# Editing a nanobody against a Rickettsia HEAT repeat protein

The target was a HEAT repeat domain-containing protein from Rickettsia asembonensis, possibly a single domain of it: MIMSEEEHKNHPDIIDLPEWERTFYYLIYVGRYEDYDYAIDYLTKNLRNPEELIQAGAIEAISLLVNRFYNIKEDLILPLLLKNLKSTNEKILNVTLETLGDIAHYVPRLKRKICLAHYLLKVFQNIL

The starting binder was a nanobody: EVQLVESGGGLVQAGGSLRLSCVASGITYKSSFLAWYRQPPGNERDWVATIYSDTISYADSVKGRFTVSRDNAKNTLYLQMNSLEPEDTATYYCWDIRGFIWGQGTLVTVSS

The predicted pose of the binder on its target:
């Protein structure tokens, strides 16, 4: 009973949704249920996806992953998330801020780094 | 615990309007990915609409007649249904895609 990505995206409950919404569904499934190594690899590949709503789904799924494992590969994940603090896309900015908040909450050793980066980038945005 | 409760269903004449509500507890709607589905009597559930942030998608069968909105302060998702047809008769469900949670449903009957 192992379901592939394609089998998940073709689930009868979601098959009629637009493609990006089915991909979003699978991103959430990955963050909530898949193994850590698979989830980190899959979500990282989508953190810079050019489709903004898929990118948003990947960012949100990181929050779900952190809620399960209380850990992330921060050397890989944090630089990708912190780049989004400069985004002019409000969807991406908002979901990034929420996910960084969850990381800071569930992985307290990263809280100071996250809060400082957020503060500094907020100062830069106000100057520009 | 997440719960979704639909309301606003009832009997309406063809051409009429109804507004359905879905009230959530245990989630915040601001970043939630929510959907409306309907199940006509004796048939499978059909997708009606989805909303994520300010992005809304509609099934072709309801475009121009149905409008989704939400009130984040009330944790409530709305479905405004206009120009109702007998084919819109169904039990309407809201679904939280993020949490994989279905509501109990509210029955809409459109008579000719």
């Amino acid at each position: 009973m192992i379901m592939s990505e394609e089998e998940h995206k073709n689930h009868p409950d979601i098959i009629d949704l637009p493609e990006w919404e089915r991909t979003f569904y699978y991103l959430i499934y990955v963050g909530r249920y898949e193994d850590y190594d698979y989830a980190i690899d899959y979500l990282t590949k989508n953190l810079r996806n050019p489709e903004e709503l898929i990118q948003a789904g990947a960012i949100e799924a990181i929050s779900l992953l952190v809620n399960r494992f209380y850990n992330i590969k921060e050397d890989l994940i944090l630089p990708l998330l912190l780049k989004n603090l400069k985004s002019t896309n409000e969807k991406i900015l908002n979901v990034t801020l929420e996910t960084l908040g969850d990381i800071a909450h569930y992985v307290p050793r990263l809280k100071r780094k996250i809060c400082l980066a957020h503060y500094l980038l907020k100062v830069f945005q106000n100057i520009l | 615990e997440v719960q979704l409760v639909e309301s606003g269903g009832g009997l309406v004449q063809a051409g009429g309007s109804l507004r359905l509500s879905c009230v959530a507890s245990g989630i915040t709607y601001k970043s939630s990915f929510l959907a409306w589905y309907r199940q006509p009597p004796g048939n499978e559930r059909d997708w009606v609409a989805t909303i994520y942030s300010d992005t809304i998608s509609y099934a072709d069968s309801v475009k121009g007649r149905f409008t989704v909105s939400r009130d984040n302060a009330k944790n409530t998702l709305y479905l405004q249904m206009n120009s109702l047809e007998p084919e819109d008769t169904a039990t309407y469900y809201c679904w939280d895609i993020r949490g994989f949670i279905w509501g109990q449903g509210t029955l809409v009957t459109v008579s000719s």

The site was a largely helical face with an adjoining loop. Binder Phe33 and Tyr52 lay around target Phe24, CDR3 covered a tyrosine-rich patch, and the framework met the loop from target Asp13 to Pro18. Target Glu21, Glu60 and Lys91 supplied polar anchors.

Residues are numbered sequentially along each chain, not by an antibody scheme. All structures and binding effects here are predictions, not experimental findings.

## 1. Phe33→Thr and Phe100→Ile

Binder Phe33, in CDR1, rested on target Trp20, Glu21 and Phe24, while Phe100, in CDR3, lay against target Tyr25, Tyr29, Arg32 and Tyr33. The candidate was predicted to be a far worse binder than the starting design, which remained the running best. No reliable pose emerged. Shrinking both rings probably removed too much packing, though their effects could not be separated.

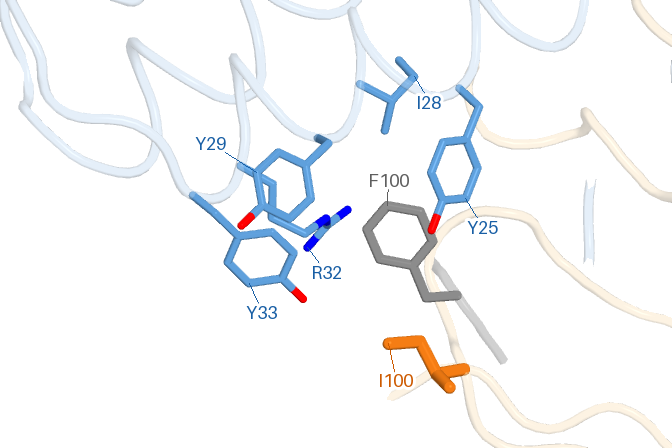
Phe100→Ile overlaid on the earlier pose near target Tyr25, Tyr29 and Tyr33, with the old side chain gray, the new one orange and target residues blue. In every panel, a dashed line is a polar contact in that particular model; some don't hold up in repeat predictions, and the text doesn't count them.

## 2. Arg98→Ile

In CDR3, binder Arg98 formed a salt bridge with target Glu60 and a backbone hydrogen bond to target Arg32. Compared with the running best, the edit produced roughly equivalent predicted binding and was not kept. The nanobody docked differently, with Ile98 against target Tyr25, Ile28 and Tyr29 and its backbone bonded to target His8. New packing may have offset the lost charge pair, but the changed pose clouded the comparison.

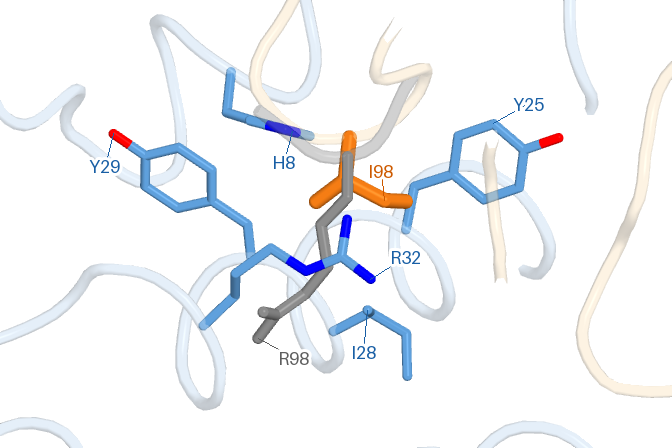
Arg98→Ile near target His8, Tyr25, Ile28 and Tyr29, with the old binder overlaid on the new pose.

## 3. Tyr52→Asn

Binder Tyr52, in CDR2, packed against target Phe24, Leu53 and Ala56. The candidate's affinity was estimated to be far lower than that of the running best, and it was dropped. It could not be placed with confidence. A short polar amide was probably poor cover for this hydrophobic patch.

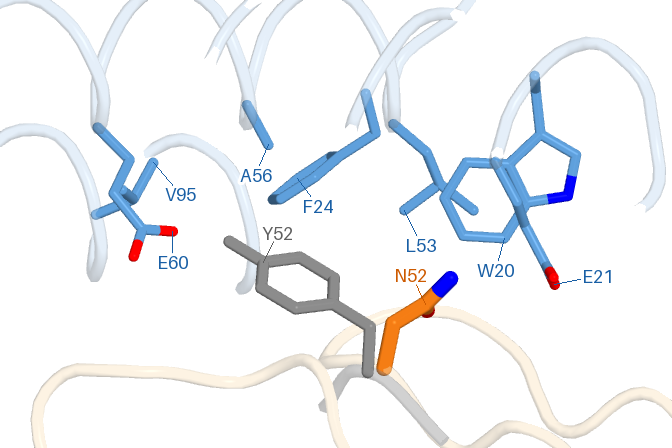
Tyr52→Asn overlaid on the earlier pose near target Phe24, Leu53 and Ala56.

## 4. Asp54→Lys

Binder Asp54, also in CDR2, was salt-bridged to target Lys91. Relative to the running best, the edit made the predicted interaction far weaker, so aspartate stayed. There was no dependable pose to inspect, but reversing the charge would presumably have turned attraction into repulsion.

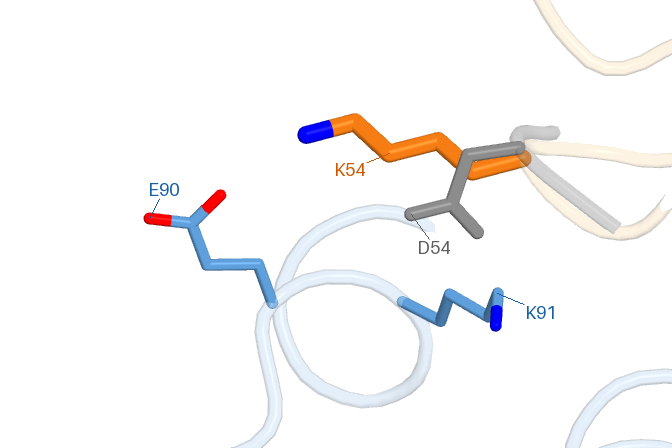
Asp54→Lys overlaid on the earlier pose beside target Glu90 and Lys91.

## 5. Ser53→Phe

The neighboring binder Ser53 touched only target Lys91. With this edit, the target was predicted to find the nanobody a far tighter partner, and the candidate became the running best. Phe53 kept the Lys91 contact and extended to target Asn94 and Val95. The ring likely buried nonpolar surface beyond serine's reach.

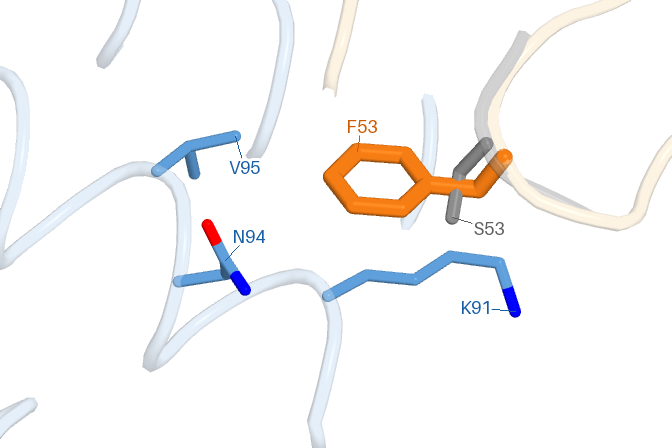
Ser53→Phe with target Lys91, Asn94 and Val95.

## 6. Tyr52→Phe

In the new running best, binder Tyr52 touched target Trp20, Phe24, Leu53 and Ala56, and both packed against and hydrogen-bonded to target Glu60. The edit made for a far worse predicted binder and was discarded. No convincing pose was found. Since only the hydroxyl had gone, its bond to Glu60 probably mattered, although the size of the loss was surprising.

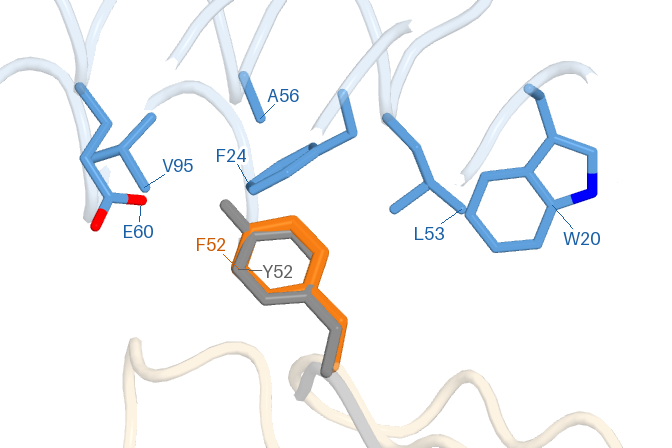
Tyr52→Phe among target Trp20, Phe24, Leu53, Ala56 and Glu60.

## 7. Phe33→Ser and Phe100→Met

Binder Phe33 still sat on target Trp20, Glu21 and Phe24, and Phe100's tyrosine-rich patch now included target Ile28. This candidate was computed to be a far worse binder than the running best and was set aside. Its placement was uncertain. Serine offers little packing surface and methionine lacks a flat ring, so either edit could have been responsible.

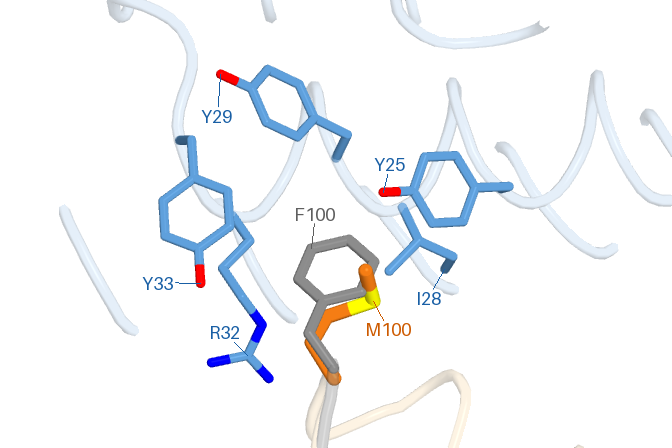
Phe100→Met overlaid on the earlier pose near target Tyr25, Ile28, Tyr29 and Tyr33.

## 8. Ile97→Phe

Binder Ile97, in CDR3, lay against target Phe24 and Tyr25. The edit produced tighter predicted binding than the running best and was carried forward. Phe97 retained Tyr25 and exchanged Phe24 for target Leu17, while binder Trp95 lost target Ile14. Next door, binder Arg98 gained a salt bridge to target Asp102, a hydrogen bond to Ser63 and packing on Leu64. The benefit may have come from this resettling as well as from the larger ring.

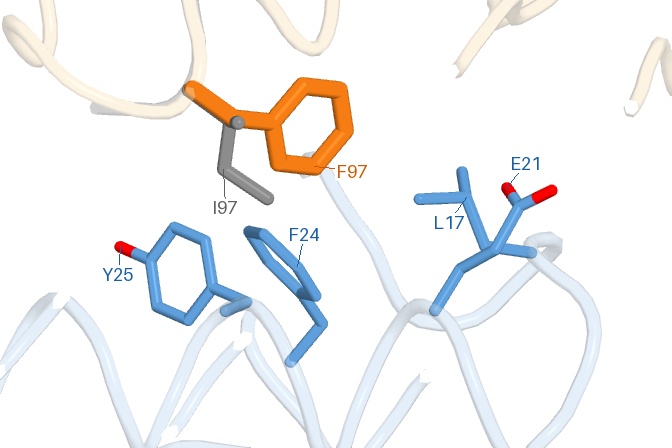
Ile97→Phe with target Leu17, Phe24 and Tyr25.

## 9. Phe100→Glu

Binder Phe100 covered target Tyr25, Ile28, Tyr29, Arg32 and Tyr33. The candidate's estimated affinity fell far below that of the running best, and phenylalanine was retained. Glu100 made a salt bridge to Arg32 and a hydrogen bond to Tyr33, but left the rest of the patch. Binder Tyr37 also lost target Asp13, and binder Phe53 lost target Asn94. The new polar bonds apparently could not repay the lost hydrophobic burial.

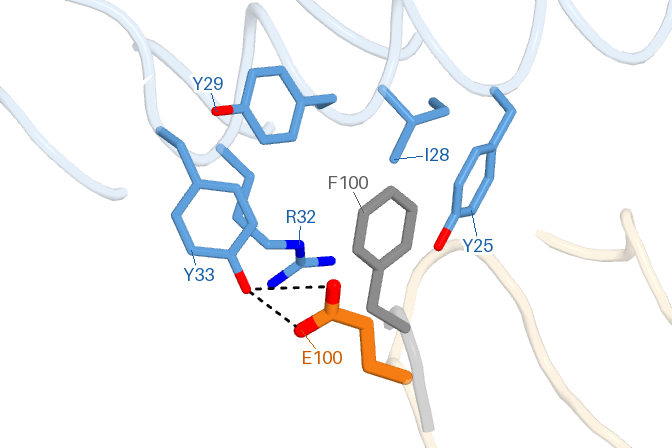
Phe100→Glu with target Tyr25, Tyr29, Arg32 and Tyr33.

## 10. Tyr52→Ile and Phe100→Leu

These edits replaced binder Tyr52, on the target's Phe24 patch and bonded to Glu60, and binder Phe100, on the tyrosine-rich patch. Together they made the predicted interaction weaker, and the running best stood.

Ile52 touched target Glu21, Phe24 and Leu53 without bonding to Glu60, and Leu100 no longer reached target Ile28 or Tyr29. Binder Phe33 shifted toward target Glu60, and binder Phe53 toward target Phe24 and Leu53. This repacking may explain why the penalty was milder than for Tyr52→Phe, which also lacked the hydroxyl.

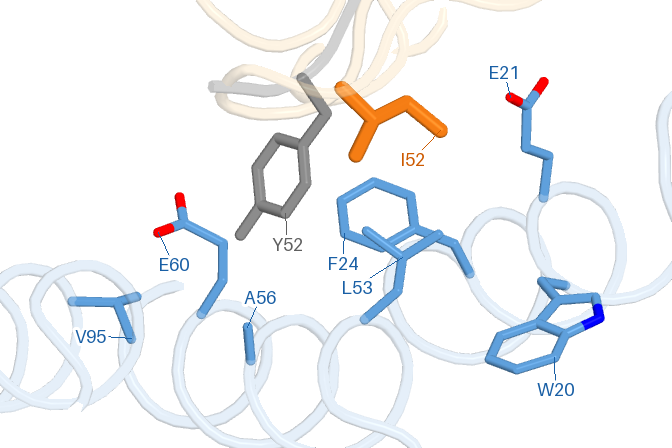
Tyr52→Ile among target Glu21, Phe24, Leu53 and Glu60.

## 11. Phe33→Ser

This time binder Phe33, packed on target Trp20, Glu21 and Phe24, was changed alone. The target was expected to find the candidate a far looser partner than the running best, and it went no further. No credible pose was obtained. Serine probably left a gap beside the target's aromatic rings, which could also have sufficed to undo candidate 7.

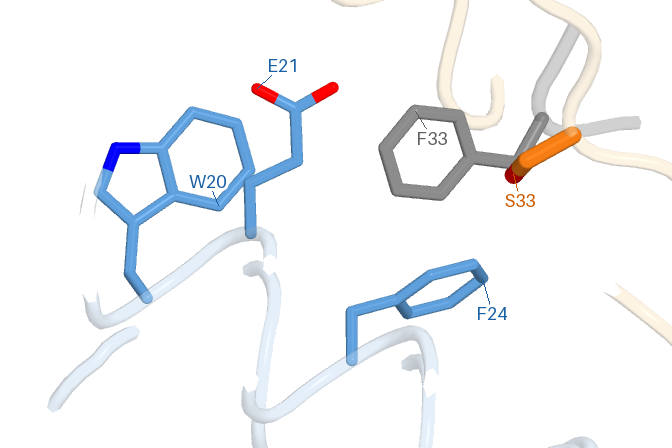
Phe33→Ser with target Trp20, Glu21 and Phe24.

## 12. Tyr29→Arg and Ser31→His

In CDR1, binder Tyr29 had no consistent target contact, and Ser31 hydrogen-bonded to target Glu98. The pair made for a better predicted binder, which became the running best.

Arg29 formed salt bridges with target Glu60 and Asp102, hydrogen-bonded to Ser63 and Thr99, and packed on Glu98. His31 rested on target Asn94. The backbone of binder Lys30 now bonded to target Glu98, and binder Ser57 touched target Pro18. A long cation in this acidic region was a plausible source of the gain, though neither edit was tried alone.

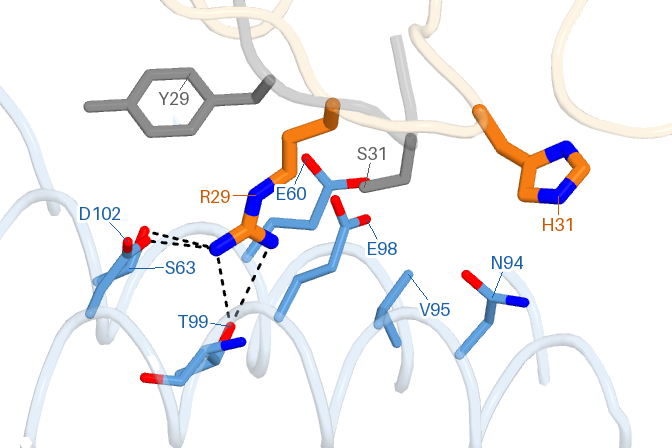
Tyr29→Arg and Ser31→His with target Glu60, Ser63, Asn94, Glu98, Thr99 and Asp102.

## 13. Thr50→Ile and Asp54→Glu

In CDR2, binder Thr50 packed on target Leu17 and Glu21 and hydrogen-bonded to the latter, while Asp54 paired with target Lys91. The candidate was modelled as a worse binder than the running best and was not adopted.

Ile50 kept the packing but lost the hydrogen bond. Glu54 kept the salt bridge but came close to target Glu52. Binder Asp46 likewise approached target Asp16, and binder Trp47 and Ser57 lost target Pro18. Both the missing bond and the crowding of negative charges may have contributed.

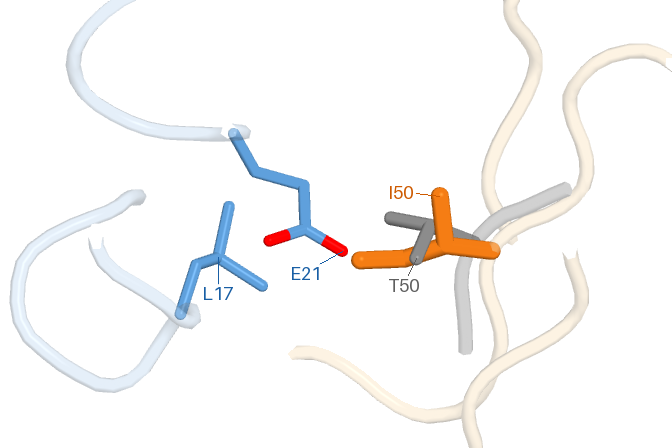
Thr50→Ile with target Leu17 and Glu21.

## 14. His31→Asn

Binder His31 leaned on target Asn94. Compared with the running best, the edit gave about equivalent predicted binding, and histidine stayed. Asn31 made no lasting contact, binder Arg29 lost its salt bridge to target Glu60, and binder Tyr52 gained packing there. Histidine thus seemed dispensable, which pointed indirectly to Arg29 as the more useful edit in candidate 12.

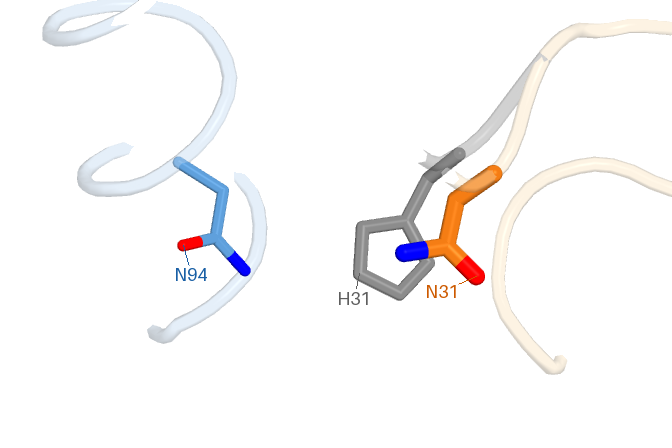
His31→Asn beside target Asn94.

## 15. Tyr52→Asp and Phe100→Val

Binder Tyr52 still bonded to target Glu60 from the Phe24 patch, and binder Phe100 still covered the target's tyrosines. The candidate's affinity was estimated to be far lower than that of the running best, and it was abandoned. Its pose could not be established. Aspartate would have put a negative charge on hydrophobic surface near Glu60, and valine was probably too small, but neither effect was isolated.

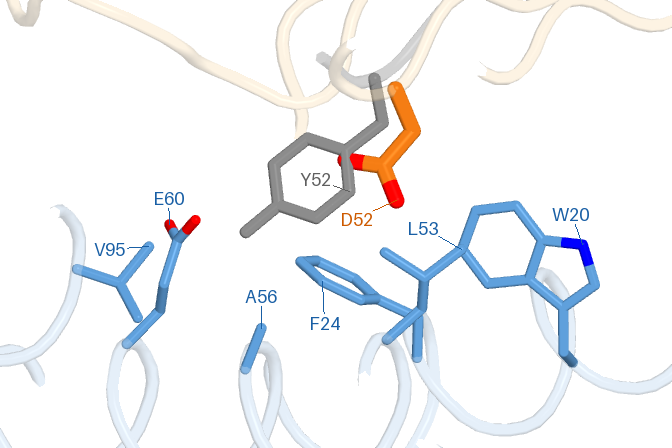
Tyr52→Asp overlaid on the earlier pose near target Phe24, Leu53, Ala56 and Glu60.

## 16. Phe33→Leu

Binder Phe33 remained against target Trp20, Glu21 and Phe24. Relative to the running best, the edit made the predicted interaction neither appreciably stronger nor weaker, and it was not retained. Leu33 held on to Trp20 and Phe24 but not Glu21, and binder Arg29 lost its salt bridge to target Glu60. Set beside the serine result, this suggested that hydrophobic bulk mattered more here than aromaticity.

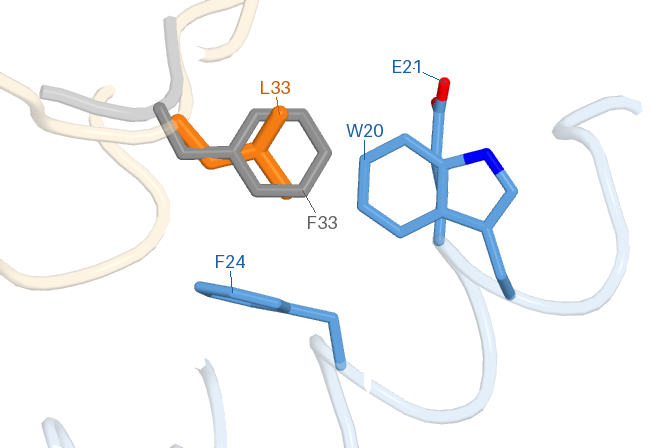
Phe33→Leu with target Trp20, Glu21 and Phe24.

## The final design

The best design overall was candidate 12, carrying Tyr29→Arg, Ser31→His, Ser53→Phe and Ile97→Phe. It had a confidently modelled interface and was predicted to bind far better than the start.

Its sequence was: EVQLVESGGGLVQAGGSLRLSCVASGITRKHSFLAWYRQPPGNERDWVATIYFDTISYADSVKGRFTVSRDNAKNTLYLQMNSLEPEDTATYYCWDFRGFIWGQGTLVTVSS

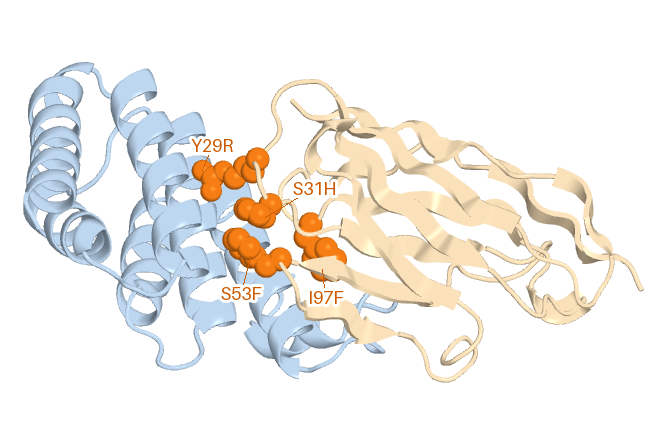
The final complex, with the target pale blue, the binder pale orange and the side chains that differ from the start as orange spheres.

## What this target wants

The predictions favored large hydrophobic side chains at the core of the interface: Phe or Leu at binder position 33 against target Trp20 and Phe24, Phe53 on target Lys91, Asn94 and Val95, Phe97 on target Leu17 and Tyr25, and Phe100 across the tyrosine-rich patch. At binder position 52 they favored tyrosine, which combined packing with a hydrogen bond to target Glu60.

Around that core they favored complementary polar groups: binder Asp54 opposite target Lys91 and, less directly established, Thr50 bonded to target Glu21 and Arg29 in the acidic region around target Asp102. Binder Arg98 served that region too, although isoleucine did about as well in an earlier design with a different pose. Position 31 tolerated His or Asn. Framework Tyr37 and Trp47 held the target's loop but were never varied.

The predictions argued against small polar residues at binder positions 33 and 52, removing Tyr52's hydroxyl, a positive charge at 54, and trading Phe100's broad packing for a salt bridge.